# Notebook: a 72-residue minibinder against a head to tail adaptor

Target (head to tail adaptor, possibly one domain of it): MANNKSISDELMKKARGFLRITIENDEVINTEITTLIKACRQDLIRNGITSTKAESEEDSLIETAILLYLKAEFGLDNKNYEKYRNSYETLRTELSLTSDYVNEVVKNVE
Binder, starting design: SKIEDARRVRDVAAKIVASGNKETALNLLEFIIEALKFKISTTDPEKDAEFAQALKEVLHDVSQMYLEVQRQ

Predicted structure:
Amino acid sequence: MANNKSISDELMKKARGFLRITIENDEVINTEITTLIKACRQDLIRNGITSTKAESEEDSLIETAILLYLKAEFGLDNKNYEKYRNSYETLRTELSLTSDYVNEVVKNVE
Amino acid sequence: SKIEDARRVRDVAAKIVASGNKETALNLLEFIIEALKFKISTTDPEKDAEFAQALKEVLHDVSQMYLEVQRQ
């Protein structure tokens, strides 16, 4: 478990909404969601994406990757697993080929 | 910059359309569109006018990509 960044209430709320979960204070459900988000971030890092980008809550493509990963891995749905997993892996591949996601940004000139 | 990050979303979306199958592209674009809408809804257009405008332009472009793929 390399990343220890807290997951914001906003991201948790969006994740629950995407998963169609209306209960906000179920510790078991929330723990499963946070565990999967952290797993997604580690999978992105393992595939070459920088930790700065993988841990971002502001990057729309990273958010998309997290939500696809959650749709694939939260609960069981054999009819939809391959759809969401294939989409996640396609996005992960494109991000790993995009220099801003694999090169650490160290300059503040922008 | 935030603006370059927004425009990069459009560039990645275009690559997804070019290299993915129809079902995968449509599913990805749906998620990207929702992420863009959320980012727009949380961006103050009076404080971040250029960023808000860039997001709207990207949303428009990605939405057009979706419609074009859908018609294939």

Every structure and every verdict on binding below is computed, not measured in a laboratory.

The site on the target is mostly helical, with loop residues Glu58, Asp59 and Thr98 at its edges. Its greasy part includes Phe18, Leu61, Leu67, Leu68 and Leu91. Around it lie positive charges (Lys14, Lys53, Lys71, Lys83) and negative ones (Glu58, Asp59, Glu63, Glu94, Asp100).

The binder, the starting reference, meets this surface with its first two helices. On helix 1, Asp5 pairs with target Lys53, Arg8 pairs with Asp100, and Val9 and Val12 rest on Leu61. On helix 2, Leu28 and Phe31 cover the greasy patch, Asn27 hydrogen-bonds to Ser87, Phe38 lies against Lys14, and Lys39 pairs with Glu58.

## Asp5 to glycine, Arg8 to asparagine, Phe31 to leucine

This design puts glycine in place of Asp5, asparagine in place of Arg8 and leucine in place of Phe31. Asp5 holds a salt bridge to target Lys53. Arg8 pairs with Asp100 and lies along Thr98 and Tyr101. Phe31 fills a pocket formed by Phe18, Leu67, Leu68, Lys71 and Tyr84.

Together the swaps seem to diminish predicted affinity greatly, and the reference stays. Both salt bridges disappear; Asn8 keeps a hydrogen bond to Tyr101, and Leu31 reaches just Leu68 and Tyr84. Lost charge pairing and lost aromatic bulk probably both matter, but the design can't separate them.

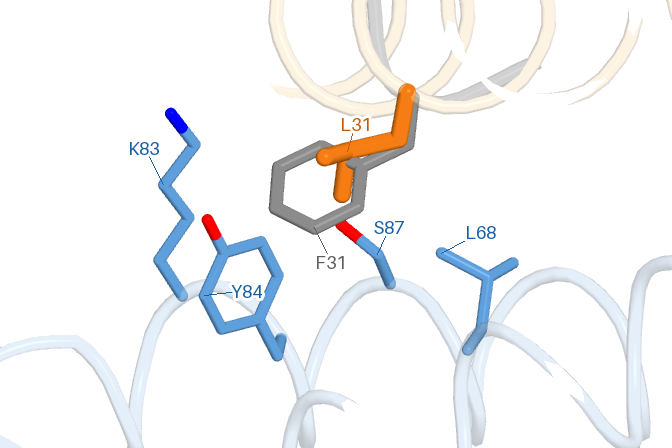
Leucine in place of Phe31, near target residues Leu68, Lys83, Tyr84 and Ser87, with the old side chain gray, the new one orange and the target's residues blue. Each close-up shows one of several predicted models, with close polar atoms joined by dashes; the text goes by what most predictions agree on, which may be fewer bonds.

## Lys15 to arginine, Ile16 to valine, Thr42 to glutamate

Here arginine replaces Lys15, valine replaces Ile16 and glutamate replaces Thr42. Lys15 sits close to target Glu94 and Thr98 without a firm contact, Ile16 grazes Leu91 and Glu94, and Thr42 has no steady partner.

The entry for this trio lists its predicted effect on binding as favorable, by a plain margin, and the design becomes the reference. Arg15 now forms a salt bridge with Glu94 and hydrogen bonds to that residue's backbone and to Thr98. Glu42 pairs with Lys14, though it also sits near the binder's own Glu10. New charge pairing likely helps, with the credit shared among the three.

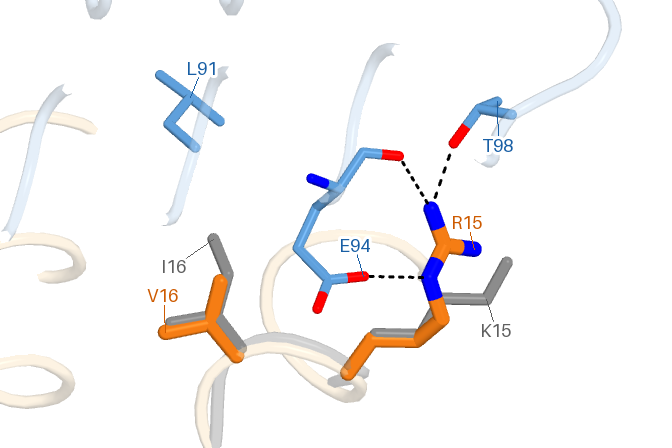
Arginine in place of Lys15 and valine in place of Ile16, near target residues Leu91, Glu94 and Thr98.

## Arg8 to tyrosine, Val9 to leucine, Phe31 to tryptophan, Phe38 to tyrosine

Four swaps arrive together: tyrosine for Arg8, leucine for Val9, tryptophan for Phe31 and tyrosine for Phe38. Arg8 still pairs with target Asp100, Val9 rests on Leu61, Phe31 fills its pocket, and Phe38 lies against Lys14.

The model suggests that the set leaves affinity for the target far lower than before, so the reference stays. The complex no longer settles into a placement that can be trusted, and no new contacts can be read. Losing Arg8's charge may contribute, but no single swap can be blamed.

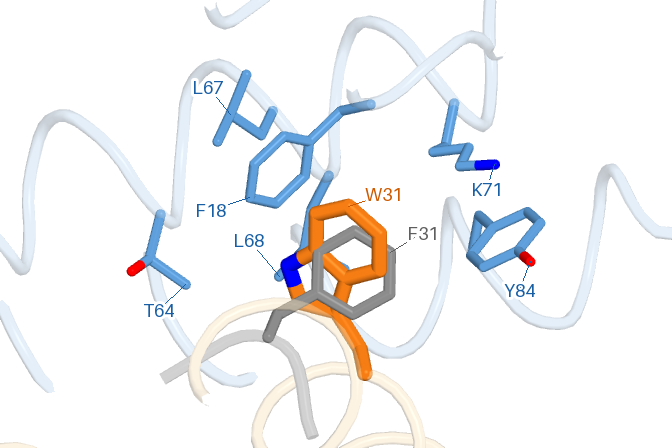
Tryptophan in place of Phe31, near target residues Phe18, Thr64, Leu67, Leu68, Lys71 and Tyr84.

## Val9 to leucine, Arg15 to histidine, Phe38 to glutamate

Leucine again replaces Val9, now with histidine for Arg15 and glutamate for Phe38. Val9 touches target Leu61, Arg15 holds Glu94 and Thr98, and Phe38 rests on Lys14.

This combination seems to diminish predicted affinity by a wide margin, and the reference is kept. The predicted pose is too uncertain to give contacts. Glutamate could in principle pair with Lys14, but it gives up the greasy ring of Phe38, which may cost more.

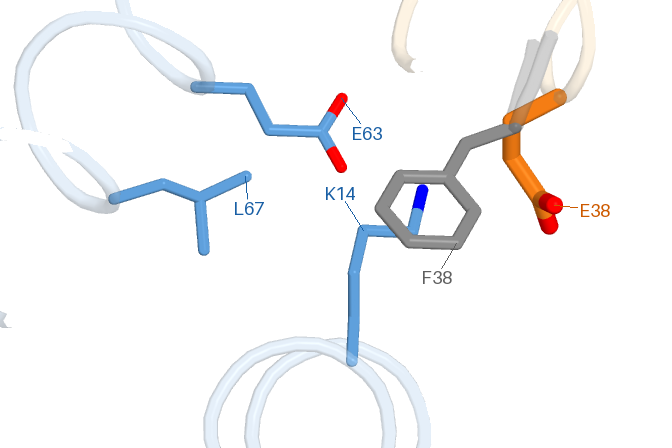
Glutamate in place of Phe38, near target residues Lys14, Glu63 and Leu67.

## Ala35 to glycine

A single swap on helix 2: glycine in place of Ala35, whose small side chain lies loosely near target Ser60, Glu63 and Thr64.

The entry for Ala35 to glycine lists its predicted effect on binding as null, and the reference is unchanged. Gly35 stays near Ser60 alone. There was little contact to lose, which fits the flat result.

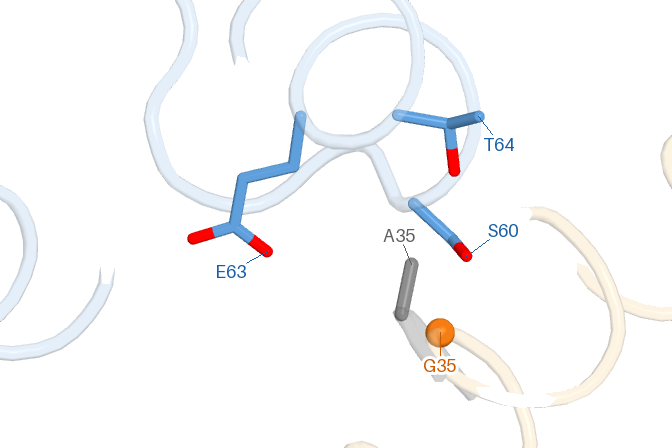
Glycine in place of Ala35, near target residues Ser60, Glu63 and Thr64.

## Lys39 to methionine

Methionine takes the place of Lys39, which forms a salt bridge with target Glu58 and a hydrogen bond to that residue's backbone.

The model suggests that this swap leaves affinity for the target plainly higher than before, and the design becomes the reference. Met39 lies against Ser60 and Glu63 instead. Elsewhere Asp5 regains its salt bridge to Lys53, while Asn27 loses its hydrogen bond to Ser87. A flexible, uncharged side chain may suit this spot better than lysine, although the wider shift in contacts blurs the cause.

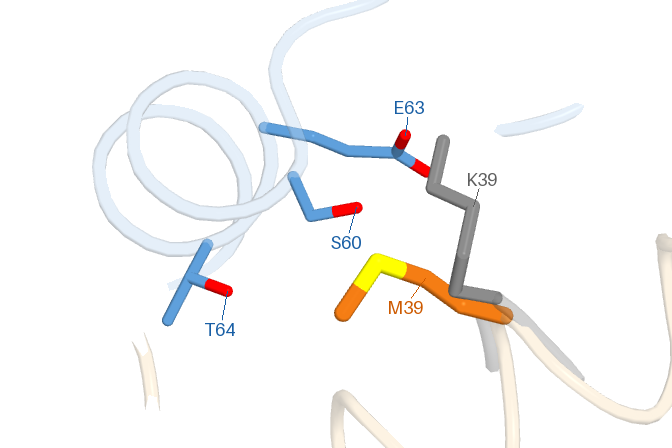
Methionine in place of Lys39, near target residues Ser60, Glu63 and Thr64, with the old binder laid onto the new pose.

## Leu28 to asparagine

Asparagine replaces Leu28, which sits mid-helix against target Ser87 and Thr90.

This swap seems to diminish predicted affinity greatly, so the reference stays. The model loses its hold on how the two proteins meet. Asparagine is close to leucine in size but polar, so the likely cost is the loss of a greasy contact.

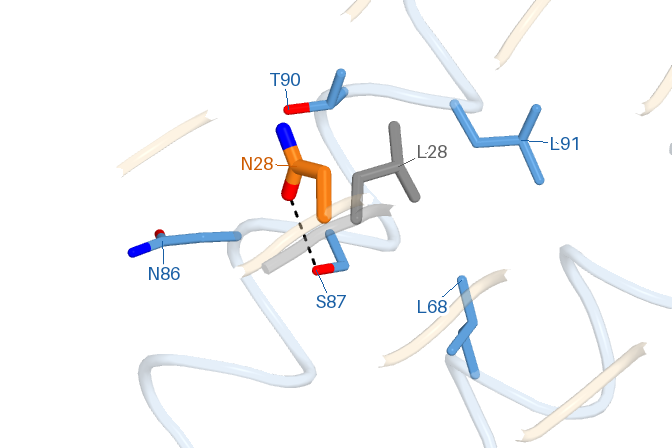
Asparagine in place of Leu28, near target residues Leu68, Asn86, Ser87, Thr90 and Leu91.

## Ala52 to serine

Serine replaces Ala52 on helix 3, a residue with no steady contact to the target.

The entry for Ala52 to serine lists its predicted effect on binding as null, and the reference is unchanged. Ser52 finds no target partner either, as expected for a small change away from the interface.

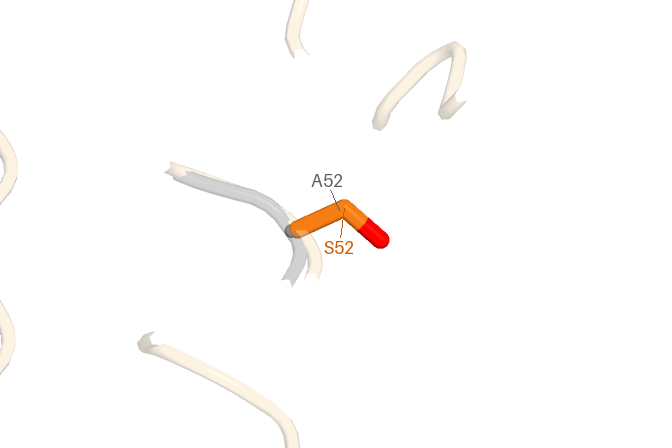
Serine in place of Ala52, with no target residue close enough to be drawn.

## Asp5 to methionine

Methionine replaces Asp5, which pairs with target Lys53 but also lies against Asp59, a residue of like charge.

The model suggests that this swap leaves affinity for the target where it was, and the reference is kept. Met5 still lies against Asp59. Losing the salt bridge may be offset by removing the repulsion from Asp59.

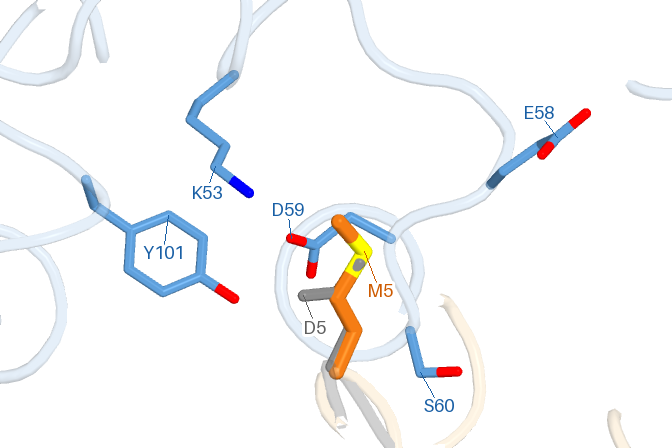
Methionine in place of Asp5, near target residues Lys53, Glu58, Asp59, Ser60 and Tyr101.

## Glu34 to alanine

Alanine replaces Glu34, which rests on target Phe18 and forms a salt bridge with Lys71.

This swap seems to diminish predicted affinity, a plain loss, and the reference stays. Ala34 only grazes Phe18, and the bond to Lys71 is gone. Phe31 picks up contact with Tyr84, which doesn't make up the difference. The missing charge pair is the likely reason.

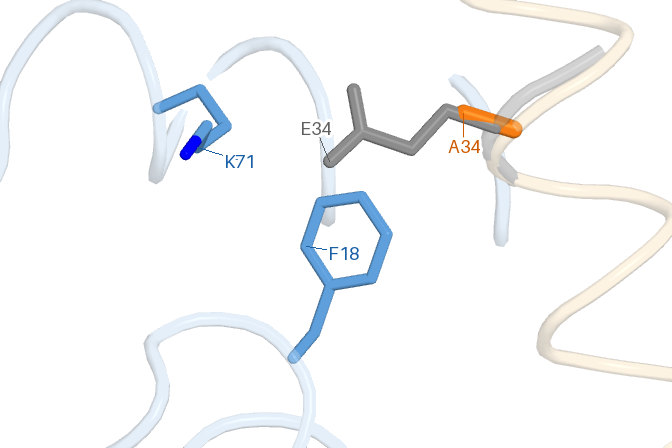
Alanine in place of Glu34, near target residues Phe18 and Lys71.

## Arg8 to threonine, Leu28 to phenylalanine, Glu34 to aspartate, Glu42 to asparagine

Threonine replaces Arg8, phenylalanine Leu28, aspartate Glu34 and asparagine Glu42. Arg8 pairs with target Asp100 and touches Tyr101, Leu28 rests on Ser87 and Thr90, Glu34 pairs with Lys71, and Glu42 sits near Lys14.

The entry for this set lists its predicted effect on binding as strongly unfavorable, and the reference is kept. Phe28 holds Ser87 and Thr90 and adds Leu91, but Thr8 has moved to Leu61 and Asp34, one carbon shorter than glutamate, no longer pairs with Lys71. Two lost salt bridges probably outweigh the added greasy contact.

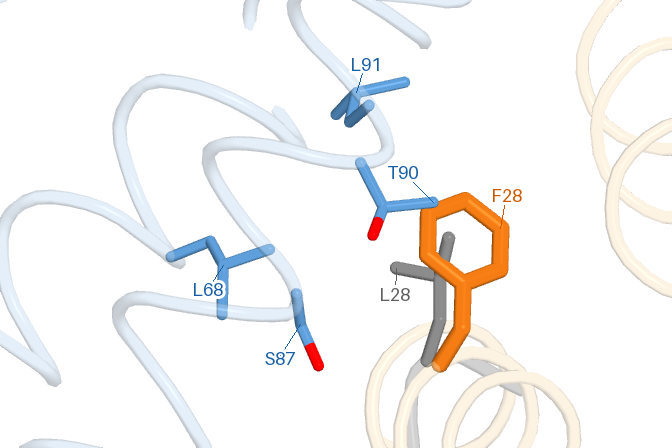
Phenylalanine in place of Leu28, near target residues Leu68, Ser87, Thr90 and Leu91.

## Ile3 to valine, Val9 to isoleucine, Ile32 to methionine, Ala49 to proline

Valine replaces Ile3, isoleucine Val9, methionine Ile32 and proline Ala49. Val9 rests on target Ser60 and Leu61, Ile32 lies loosely near Thr64, and the other two have no steady contact.

The model suggests that the set leaves affinity for the target plainly higher than before, and the design becomes the reference. Ile9 keeps the same two partners, and Met32 shifts loosely toward Leu91. The contacts hardly change, so they don't explain the gain.

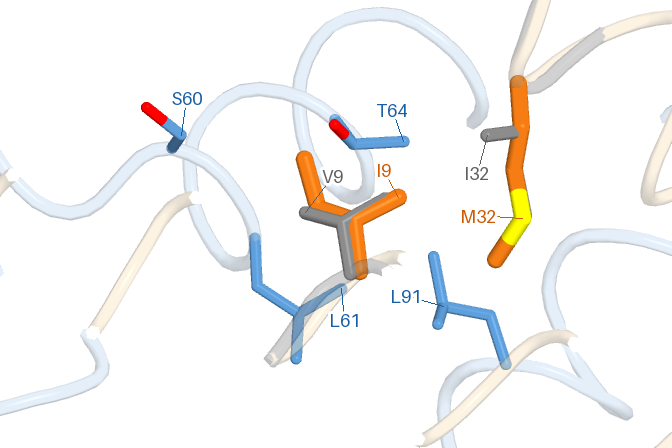
Isoleucine in place of Val9 and methionine in place of Ile32, near target residues Ser60, Leu61, Thr64 and Leu91.

## Val12 to glutamate, Arg15 to glutamate, Met39 to isoleucine

Glutamate replaces both Val12 and Arg15, and isoleucine replaces Met39. Val12 lies against target Leu61 and Glu94, Arg15 pairs with Glu94, and Met39 rests on Ser60 and Glu63.

Together these swaps seem to diminish predicted affinity greatly, and the reference stays. No dependable pose emerges. Two new negative charges close to Glu94 would be expected to repel it.

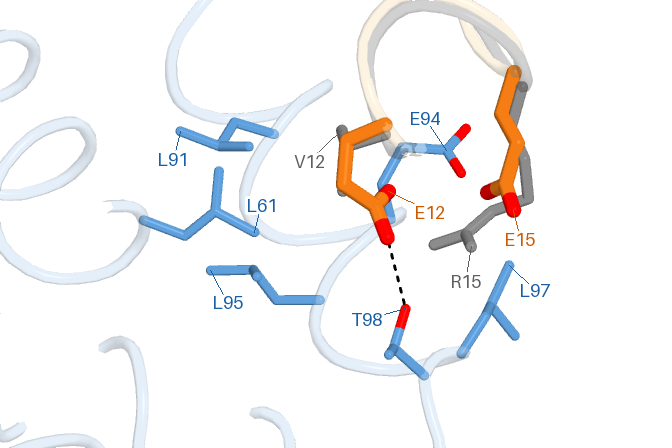
Glutamate in place of Val12 and of Arg15, near target residues Leu61, Leu91, Glu94, Leu95, Leu97 and Thr98.

## Arg8 to glutamate, Arg15 to leucine, Glu34 to lysine, Glu42 to tyrosine

Glutamate replaces Arg8, leucine Arg15, lysine Glu34 and tyrosine Glu42. The first three old residues pair with target Asp100, Glu94 and Lys71 respectively; Glu42 sits near Lys14.

The entry for this set lists its predicted effect on binding as strongly unfavorable, and the reference is kept. The prediction gives no reliable arrangement. Glu8 would face Asp100 and Lys34 would face Lys71, like against like, a probable cause.

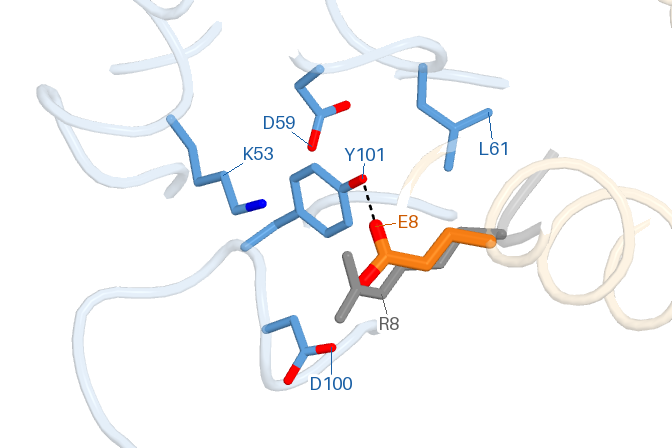
Glutamate in place of Arg8, near target residues Lys53, Asp59, Leu61, Asp100 and Tyr101.

## Asp5 to glycine, Leu28 to glycine, Glu34 to aspartate, Phe38 to tryptophan

Glycine replaces Asp5 and Leu28, aspartate Glu34 and tryptophan Phe38. Asp5 pairs with target Lys53, Leu28 rests on Ser87 and Thr90, and Glu34 pairs with Lys71. Phe38 now lies among Lys14, Gly17, Phe18 and Leu67.

The model suggests that the set leaves affinity for the target far lower than before, and the reference stays. The binding pose becomes unclear. Glycine at 28 removes a greasy side chain outright, a likely part of the loss, though the others can't be cleared.

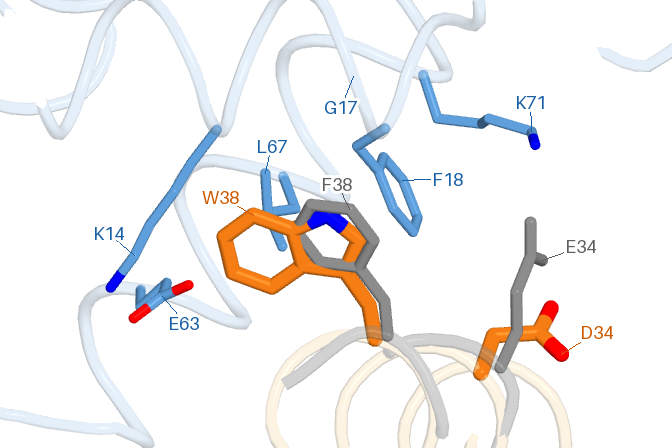
Tryptophan in place of Phe38 and aspartate in place of Glu34, near target residues Lys14, Gly17, Phe18, Glu63, Leu67 and Lys71, with the variant laid onto the earlier design's pose.

## Phe38 to alanine

Alanine replaces Phe38 alone, testing the ring that touches target Lys14, Gly17, Phe18 and Leu67.

This swap seems to diminish predicted affinity greatly, and the reference is kept. Ala38 touches just Phe18. With nothing else altered, the loss points to the ring's greasy bulk.

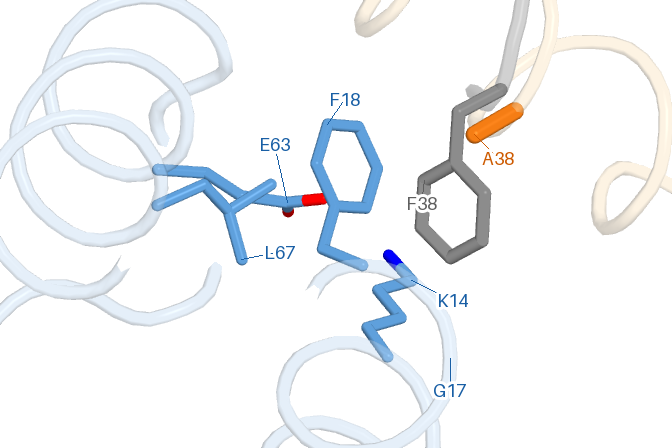
Alanine in place of Phe38, near target residues Lys14, Gly17, Phe18, Glu63 and Leu67.

## Asn27 to glutamate, Leu28 to alanine, Glu34 to lysine

Glutamate replaces Asn27, alanine Leu28 and lysine Glu34. Asn27 lies against target Lys83, Leu28 against Ser87 and Thr90, and Glu34 pairs with Lys71.

The entry for this trio lists its predicted effect on binding as strongly unfavorable, and the reference stays. The model can't place the binder with confidence. Glu27 might have paired with Lys83, but a trimmed Leu28 and a lysine facing Lys71 probably cost more.

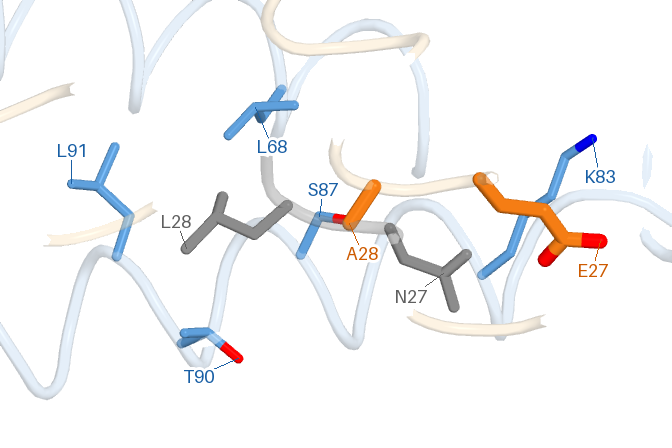
Alanine in place of Leu28 and glutamate in place of Asn27, near target residues Leu68, Lys83, Ser87, Thr90 and Leu91.

## Asp5 to lysine, Arg8 to tryptophan, Arg15 to serine, Leu28 to valine

Lysine replaces Asp5, tryptophan Arg8, serine Arg15 and valine Leu28. The old residues pair with target Lys53, Asp100 and Glu94, while Leu28 rests on Ser87 and Thr90.

The model suggests that the set leaves affinity for the target far lower than before, and the reference is kept. No trustworthy contacts remain to compare. Three charge pairs are given up at once, which likely weighs more than the mild trimming at 28.

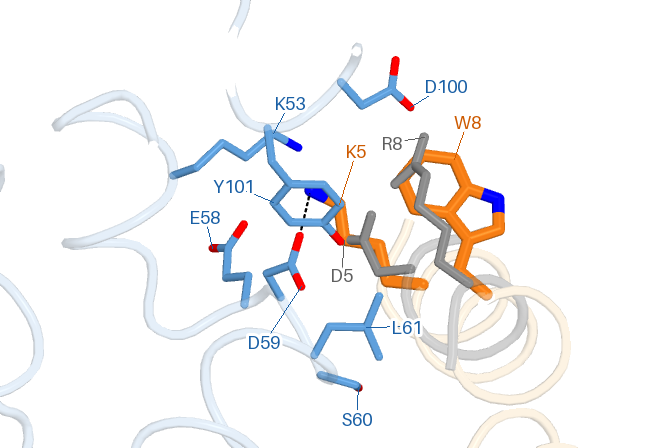
Lysine in place of Asp5 and tryptophan in place of Arg8, near target residues Lys53, Glu58, Asp59, Ser60, Leu61, Asp100 and Tyr101.

## Ala6 to lysine, Leu28 to glutamine, Ala35 to tyrosine, Met39 to arginine

Lysine replaces Ala6, glutamine Leu28, tyrosine Ala35 and arginine Met39. Ala6 and Ala35 have loose contacts, Leu28 rests on target Ser87 and Thr90, and Met39 on Ser60 and Glu63.

Together the swaps seem to diminish predicted affinity greatly, and the reference stays. New bonds do form: Lys6 to Ser60, Tyr35 to Glu63, and Arg39 to Glu63. Yet Gln28 loses Thr90, Asp5 loses Lys53, and Arg8 no longer touches Asp100 or Tyr101. The added polar contacts apparently don't repay those losses.

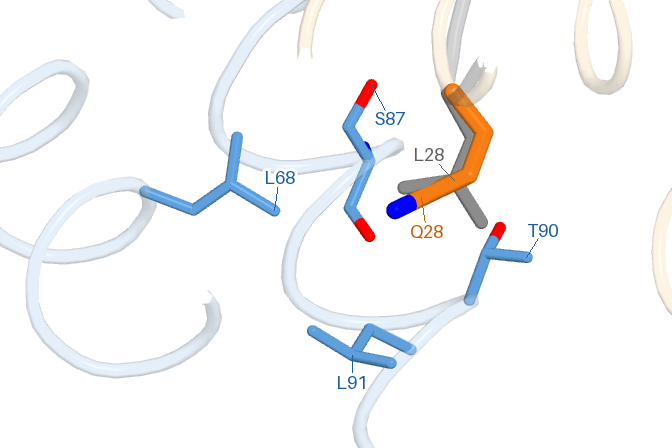
Glutamine in place of Leu28, near target residues Leu68, Ser87, Thr90 and Leu91.

## The best design

The overall best is the design with valine at 3, isoleucine at 9, methionine at 32 and proline at 49, which also carries Arg15, Val16, Met39 and Glu42 from earlier. It is predicted to bind far better than the start, with a confident modelled interface.

Final binder: SKVEDARRIRDVAARVVASGNKETALNLLEFMIEALKFMISETDPEKDPEFAQALKEVLHDVSQMYLEVQRQ

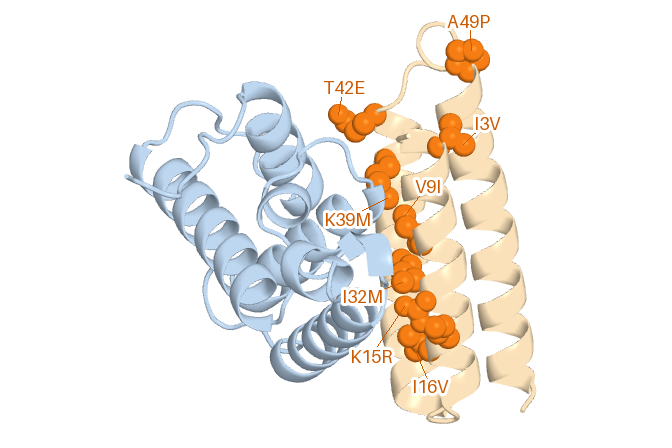
The whole final complex, with the target pale blue, the binder pale orange and the side chains that differ from the start shown as orange spheres.

## What this target wants from a binder

The predictions favor a greasy core on helix 2. Position 28 wants leucine against Ser87 and Thr90: asparagine alone is very costly, and every other replacement appears in a losing group. Position 38 wants a large greasy ring: alanine alone is very costly, while tyrosine, tryptophan and glutamate fail only in company. Phe31 looks important too, though it was never changed alone.

Around that core, the predictions favor matched charge. Glu34 facing Lys71 has the clearest support, since alanine alone weakens binding. Arg8 facing Asp100 and Arg15 facing Glu94 fit the same pattern, but their evidence comes from combined swaps. Asp5 is more forgiving, as methionine does equally well there.

At position 39, methionine is favored over lysine; isoleucine and arginine appear only in losing groups. Position 9 accepts valine or isoleucine, while leucine there is untested by itself. Glycine at 35 and serine at 52 change little.

What to avoid, on these predictions, is polarity at 28, loss of the ring at 38, and like charges set against Glu94, Asp100 or Lys71. New polar contacts at the edge are a poor trade for the core.